# Tuning a minibinder against a HicB antitoxin

The target, a type II toxin-antitoxin system HicB family antitoxin from Bacillota: MKKADRYFYPAVFTYESGQEIAVDFPDLKCATSGVNDDDAFLSARELLGCVLYGLEEDGEDIPAPTPLSQVKAQPNERAVLVDVYMPSIRQANINRSVNRTVTLPAWLNAAALEHGINFSQVLQDALKSQLHIG

The starting 70-residue minibinder: MSRERARQIFEFQFKYSKQEEPLQIYQVRYLARRLGKDYTSKELRELFKKYEGYDGKISYEVFEKALFEN

Modelled complex:
Amino acid sequence: MKKADRYFYPAVFTYESGQEIAVDFPDLKCATSGVNDDDAFLSARELLGCVLYGLEEDGEDIPAPTPLSQVKAQPNERAVLVDVYMPSIRQANINRSVNRTVTLPAWLNAAALEHGINFSQVLQDALKSQLHIG
Amino acid sequence: MSRERARQIFEFQFKYSKQEEPLQIYQVRYLARRLGKDYTSKELRELFKKYEGYDGKISYEVFEKALFEN
């Protein structure tokens, strides 16, 4: 799969009385909403980035975008072209930290605390060593 | 995040995306993210395997169990 720096996909914004503005990406089969035009557009960009990143990381084929001119829209709908810049999204996900709960013998935990050991750093260093990374 | 909001988001996805079941993992990741749950695809696959209600379809019940009963 070839990764691109920027993707452009059409979205369909649906306007219904008493409802948030719905946003649907026909090529990705995902939907979101917003309370007004600005919010709906920003939500659309977040959806697009999240979905495309997930497809990239899973090694899945990314569906080709339908040309905006070919997207069907009813009178209460608007076809809108939405883009996303992928390098920023990829970097944010690489920098994500996760929590992991571990159990230690009580004597070891006490000794480590007494010596001011940074548990997270030691664990990261040990894992990188075992994985032969940096 | 409330169970009512999760139901609204799940139903919204099916209504507006014209989604056929089952949902794919990338779709579930986004729905979970809207609920404040930032999972990887691997985490989601493991999470769904734990629930007896999971039968290859992602209904509201399976979605709710996976996200709120961990």
């Amino acid at each position: 799969m070839k990764k691109a720096d920027r993707y452009f996909y059409p979205a369909v914004f649906t306007y219904e009385s008493g409802q948030e503005i719905a946003v649907d990406f026909p090529d990705l089969k995902c939907a979101t909403s917003g309370v007004n035009d600005d919010d709906a557009f920003l939500s659309a960009r977040e959806l697009l980035g999240c979905v495309l990143y997930g497809l990239e990381e899973d090694g899945e084929d990314i569906p080709a975008p339908t040309p905006l001119s070919q997207v069907k829209a009813q009178p209460n709908e608007r076809a809108v072209l939405v883009d996303v810049y992928m390098p920023s999204i990829r970097q944010a996900n690489i920098n994500r930290s996760v929590n992991r709960t571990v159990t230690l013998p009580a004597w070891l935990n006490a000794a480590a605390l007494e010596h001011g050991i940074n548990f997270s750093q030691v664990l990261q260093d040990a894992l990188k060593s075992q994985l032969h990374i940096g | 995040m409330s169970r009512e909001r999760a139901r609204q988001i799940f139903e919204f996805q099916f209504k507006y995306s014209k989604q056929e079941e089952p949902l794919q993992i990338y779709q579930v990741r986004y729905l979970a993210r809207r609920l404040g749950k930032d999972y990887t695809s691997k985490e989601l696959r493991e999470l769904f395997k734990k629930y007896e209600g999971y039968d290859g379809k992602i209904s509201y019940e399976v979605f709710e169990k996976a996200l709120f009963e961990n």

The target site combines strand residues, including A22 and K29 through S33, with a helix bearing E46, L47, C50 and D58. Every structure and outcome here is a computational prediction, untested by experiment.

Each step alters the parent sequence, the best design so far. Substituted residues are always the binder's, and the partners they contact are the target's.

## Step 1

What follows from F to Y at position 12, Y to N at 30 and R to A at 45? F12 packs against A22 and A31 through S33, Y30 hydrogen-bonds to T32 and lies against L47 and C50, and R45 pairs with D58.

The variant ranks worse, with no reliable placement on the target. Losing a ring and a salt bridge together could explain this.

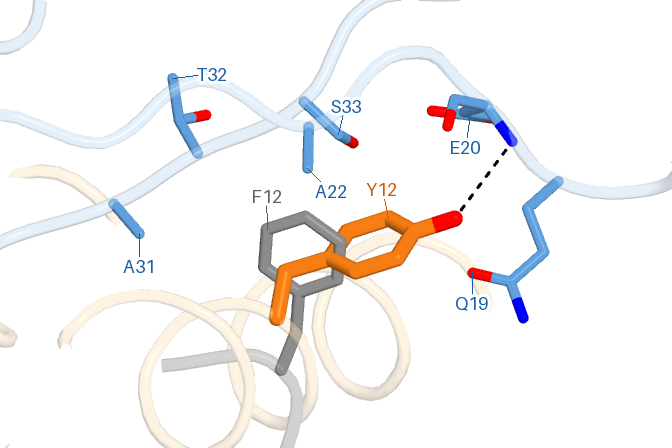
F to Y at position 12 near target A22, A31, T32 and S33, with the old side chain gray, the new one orange and target residues blue. Only one of the repeated predictions is pictured each time, with dashes for its possible hydrogen bonds; only those that persist from model to model count as bonds in the text.

## Step 2

How do Q to E at position 19, R to W at 34 and S to N at 41 fare? Q19 grazes K29, R34 brushes A31 through S33, and S41 hydrogen-bonds to D58.

They score far below the parent sequence. The binding arrangement becomes uncertain, so contacts cannot identify the cause.

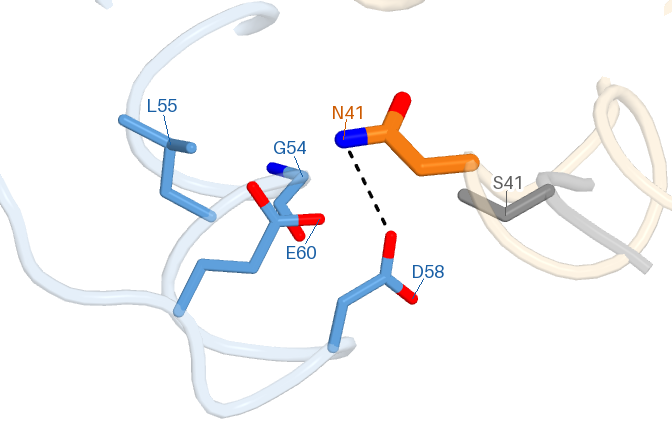
S to N at position 41 near target L55, D58 and E60.

## Step 3

What about Q to M at position 13, Y to F at 30 and R to L at 34? Q13 hydrogen-bonds to the K29 and A31 backbone, Y30 bonds to T32, and R34 makes only glancing contact.

Predicted binding is far worse, and no trustworthy pose emerges. All three substitutions remove polar groups, which the target's strand may need as partners.

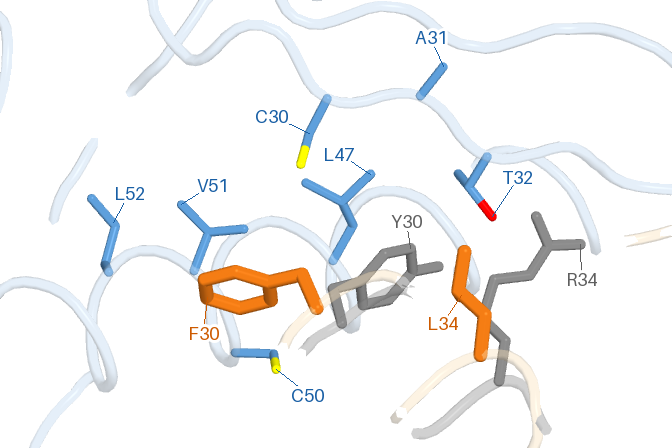
Y to F at position 30 and R to L at 34, overlaid on the parent's pose, near target T32, L47 and C50.

## Step 4

Where do Q to H at position 13, S to F at 17 and S to D at 41 lead? Q13 holds the strand backbone, S17 rests against K29 and C30, and S41 bonds to D58.

This design ranks far worse and cannot be placed with confidence. F17 might crowd the strand, and D41 might repel D58.

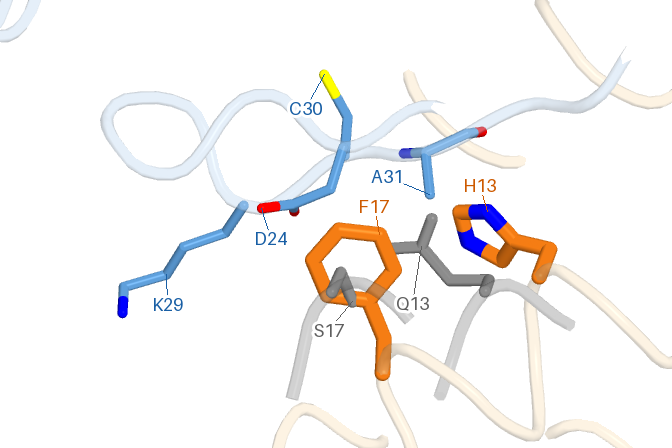
S to F at position 17 and Q to H at 13 near target K29, C30 and A31.

## Step 5

What does Q to V at position 27 do alone? Q27, in the binder's second helix, hydrogen-bonds to the K29 backbone and packs against C30.

It ranks better and becomes the parent sequence. V27 only skims C30 and V51, but binder Q24 now bonds to the L28 backbone and binder R5 pairs with E20, while some other strand contacts lapse. The smaller side chain may let the binder settle differently.

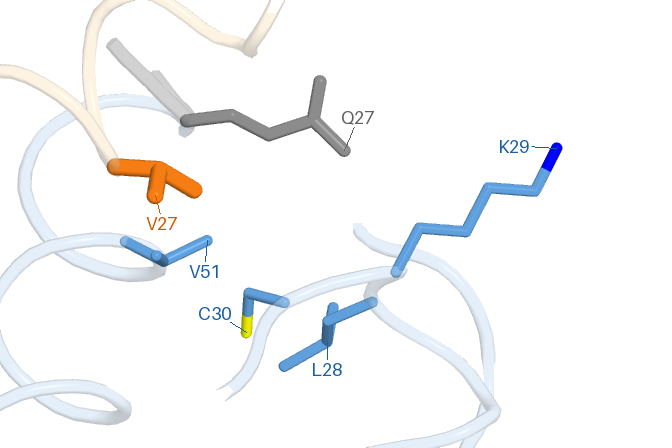
Q to V at position 27 near target L28, K29, C30 and V51.

## Step 6

What happens with Q to R at position 13 and Y to H at 30? Q13 bonds to the A31 backbone, while Y30 bonds to T32 and packs along E46, L47 and C50.

The ranking is about level, so the parent sequence stays. R13 loses the backbone bond, while H30 keeps T32 and adds bonds to E46 and the L47 backbone. These effects may cancel.

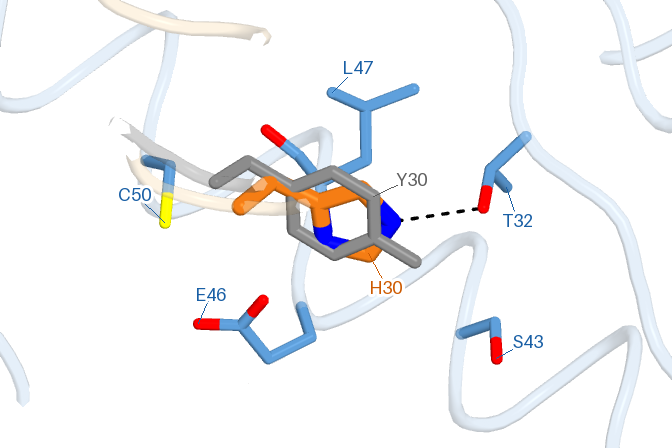
Y to H at position 30 near target T32, E46, L47 and C50.

## Step 7

What is the effect of E to Q at position 43? E43, in the binder's third helix, forms a salt bridge with R96.

The design scores below its parent. Q43 hardly reaches R96, and since its size is similar, the missing charge is the likely cause here.

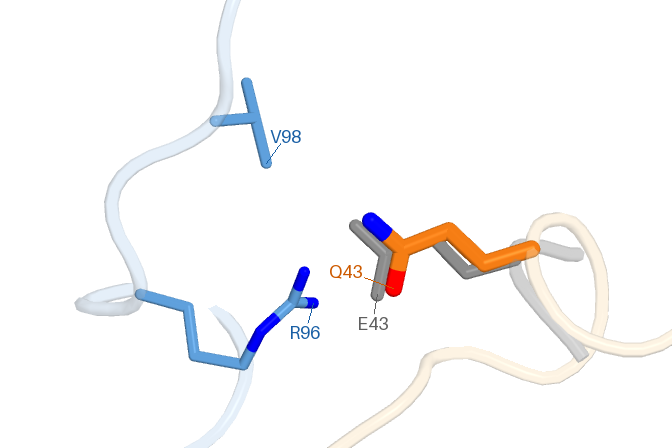
E to Q at position 43 near target R96 and V98.

## Step 8

How does the binder respond to I to Q at position 9, Q to E at 19 and L to I at 47? Q19 bonds to the K29 backbone, and the other two have no lasting partner.

It is predicted to bind better, and all three carry forward. Q9 hydrogen-bonds to the side chain and backbone of S33, while binder E19 and I47 make no stable contact. Binder R34 also gains a bond to S43. An amide suits the strand's polar groups, though Q9's share of the gain is not isolated.

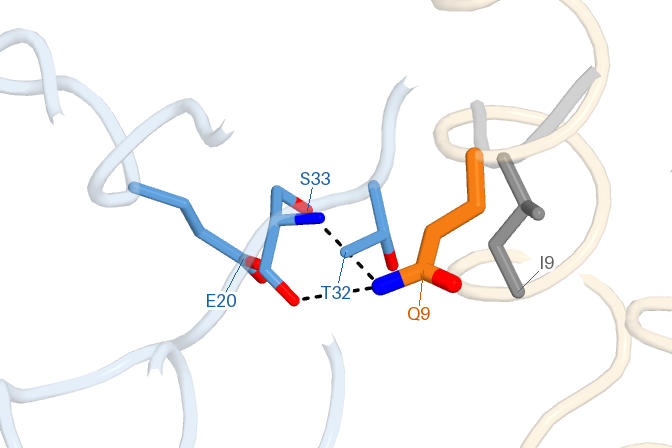
I to Q at position 9 near target E20, T32 and S33.

## Step 9

What comes of R to K at position 5, E to K at 21 and Y to V at 30? R5 pairs with E20 and D39, E21 lies near K29, and Y30 spans T32 and the target helix.

The result ranks worse. K5 keeps only D39, K21 puts a positive charge beside K29, and V30 retains L47 and C50 but loses T32 and E46. Any of these could contribute.

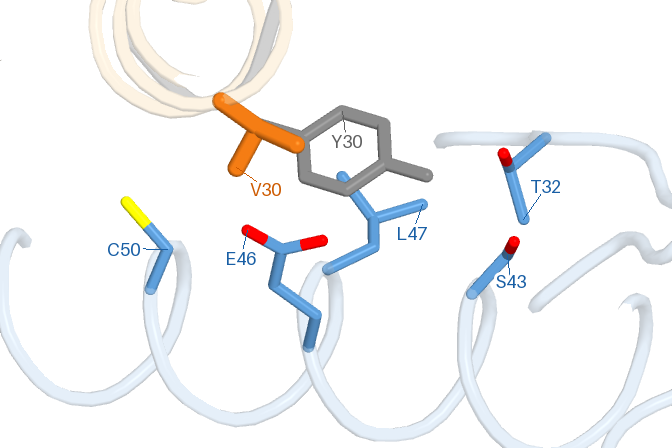
Y to V at position 30 near target T32, E46, L47 and C50.

## Step 10

What does Q to R at position 13 do by itself? Q13 still bonds to the A31 backbone.

Predicted binding is worse. R13 finds no consistent partner, suggesting that the shorter amide fits this strand better.

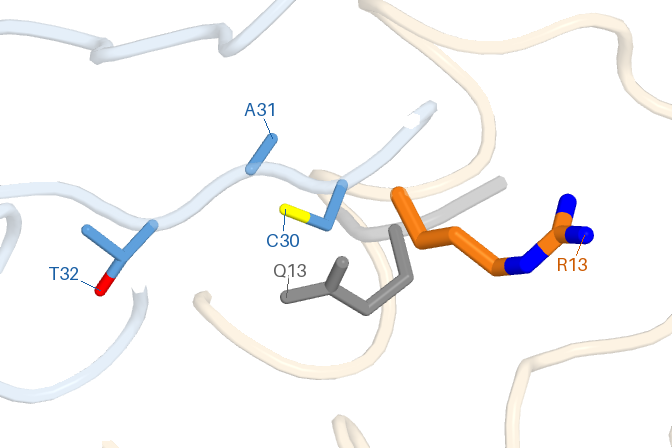
Q to R at position 13 near target C30, A31 and T32.

## Step 11

How do Q to E at position 9, Q to H at 13 and Y to H at 30 compare? The old residues hydrogen-bond to S33, A31 and T32, respectively.

They score below the parent sequence. H13 keeps the A31 bond and H30 bonds to T32 and E46, but E9 merely grazes S33. Unlike an amide, a carboxylate cannot donate a hydrogen bond, which may explain the loss.

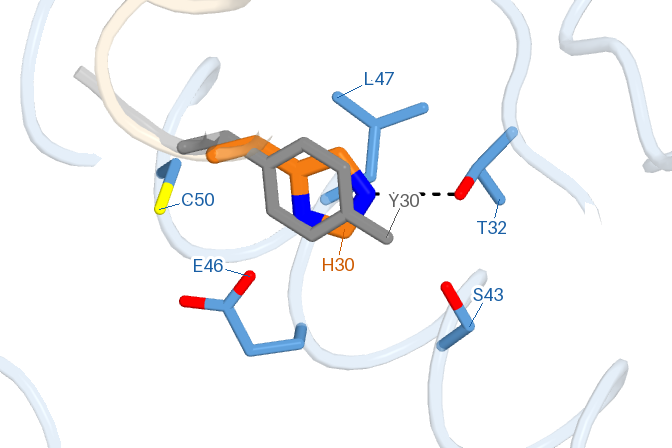
Y to H at position 30 near target T32, S43, E46 and C50.

## Step 12

What follows Q to M at position 24, Y to W at 30 and E to D at 43? Q24 bonds to the L28 and K29 backbone, Y30 bonds to T32, and E43 pairs with R96.

The variant ranks worse. M24 loses its backbone bonds, W30 packs without bonding to T32, and D43 switches to R100. Greasy contact probably cannot replace the lost hydrogen bonds.

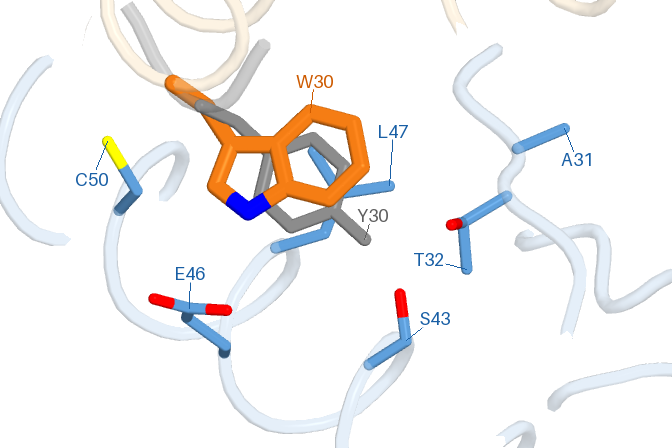
Y to W at position 30 near target T32, E46, L47 and C50.

## Step 13

What about F to L at position 12 and E to K at 43? F12 packs on A22, A31 and T32, and E43 pairs with R96.

This pair scores above the parent sequence and replaces it. L12 covers the same patch, K43 has no persistent contact, and binder Q9 and R33 gain T32 and E46, respectively. Since losing the R96 bridge hurt in step 7, leucine's fit on these small residues is the likelier benefit, though it is never tried alone.

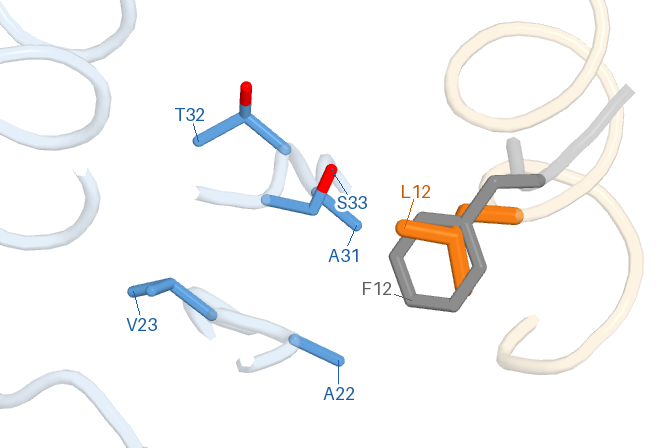
F to L at position 12 near target A22, A31 and T32.

## Step 14

Where do Q to R at position 13, Y to H at 30 and K to E at 43 lead? Q13 bonds to the A31 backbone, Y30 bonds to T32 and the S43 backbone, and K43 is unpaired.

The design ranks worse. E43 regains R96 and H30 bonds to T32, S43 and E46, but R13 loses the A31 bond, a loss those gains apparently do not cover.

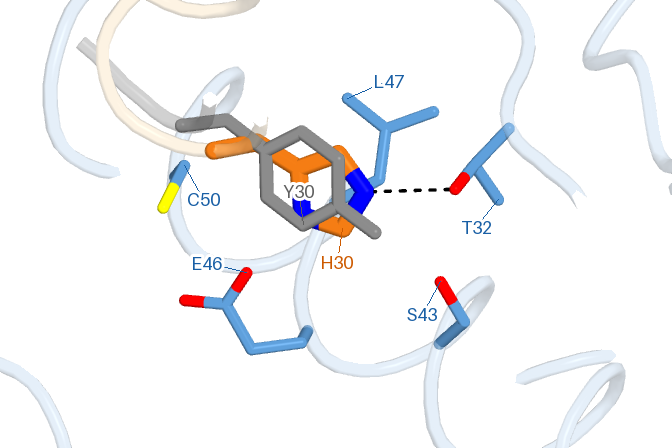
Y to H at position 30 near target T32, S43, E46 and L47.

## Step 15

How do L to F at position 12, Q to R at 13 and Y to H at 30 fare? L12 covers A22, A31 and T32, Q13 holds A31, and Y30 links strand and helix.

Predicted binding is far worse. H30 stays engaged, but F12 shifts toward Q19 and E20, R13 scarcely meets A31, and binder Q9 loses its bonds to T32 and the S33 backbone. The first helix seems to slip along the strand.

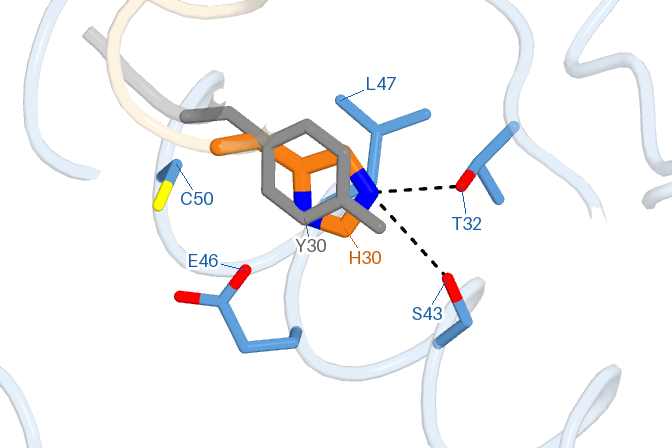
Y to H at position 30 near target T32, S43, E46 and C50.

## Step 16

What do Q to R at position 13 and Y to H at 30 do with L12 and K43 retained? Q13 bonds to the A31 backbone, and Y30 to T32 and the S43 backbone.

They score far below the parent sequence, despite being neutral in step 6. H30 bonds to T32 and E46, while R13 reaches S33 and D39, apparently displacing contacts of binder R5 and Q9. Step 14 differs only by E43 and falls less, so K43 is not helpful in every setting.

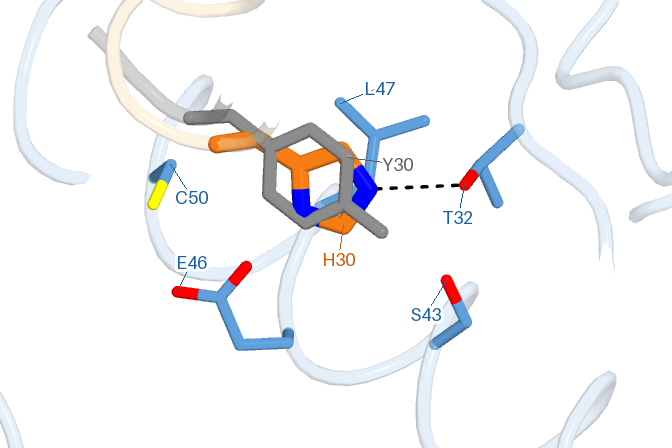
Y to H at position 30 near target T32, E46, L47 and C50.

## The resulting design

The best design, from step 13, ranks far better than the start and has a confidently predicted interface: MSRERARQQFELQFKYSKEEEPLQIYVVRYLARRLGKDYTSKKLREIFKKYEGYDGKISYEVFEKALFEN

It carries Q9, L12, E19, V27, K43 and I47.

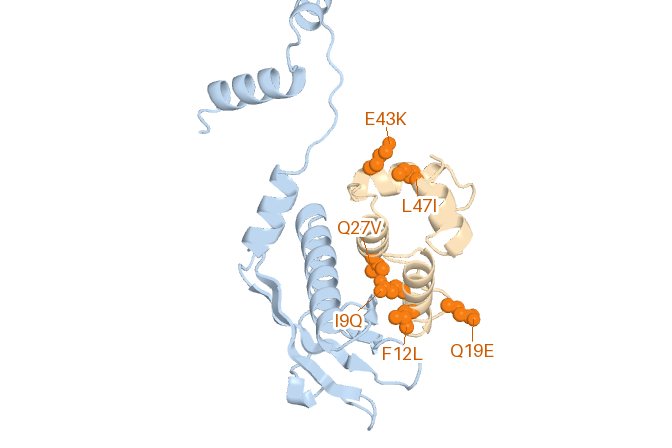
The final complex, with the target pale blue, the binder pale orange and side chains that differ from the start as orange spheres.

## What this target wants

The predictions favor binder amides along the target's strand: Q9 at T32 and S33, Q13 at A31, and Q24 at the L28 and K29 backbone. Compact hydrophobic residues suit binder positions 12 and 27. Binder Y30 combines a hydrogen bond to T32 with packing on L47 and C50, while binder Y26 covers V51 and L55.

Complementary charges surround this core in the model: binder R5 meets E20 and D39, and binder E21, R33 and R45 meet K29, E46 and D58, respectively. The best charge at binder position 43 remains unsettled.

The predictions argue against arginine at binder position 13. More tentatively, since these substitutions come in groups, they disfavor removing hydrogen bonds at binder positions 9, 24 and 30, or placing a positive charge beside target K29.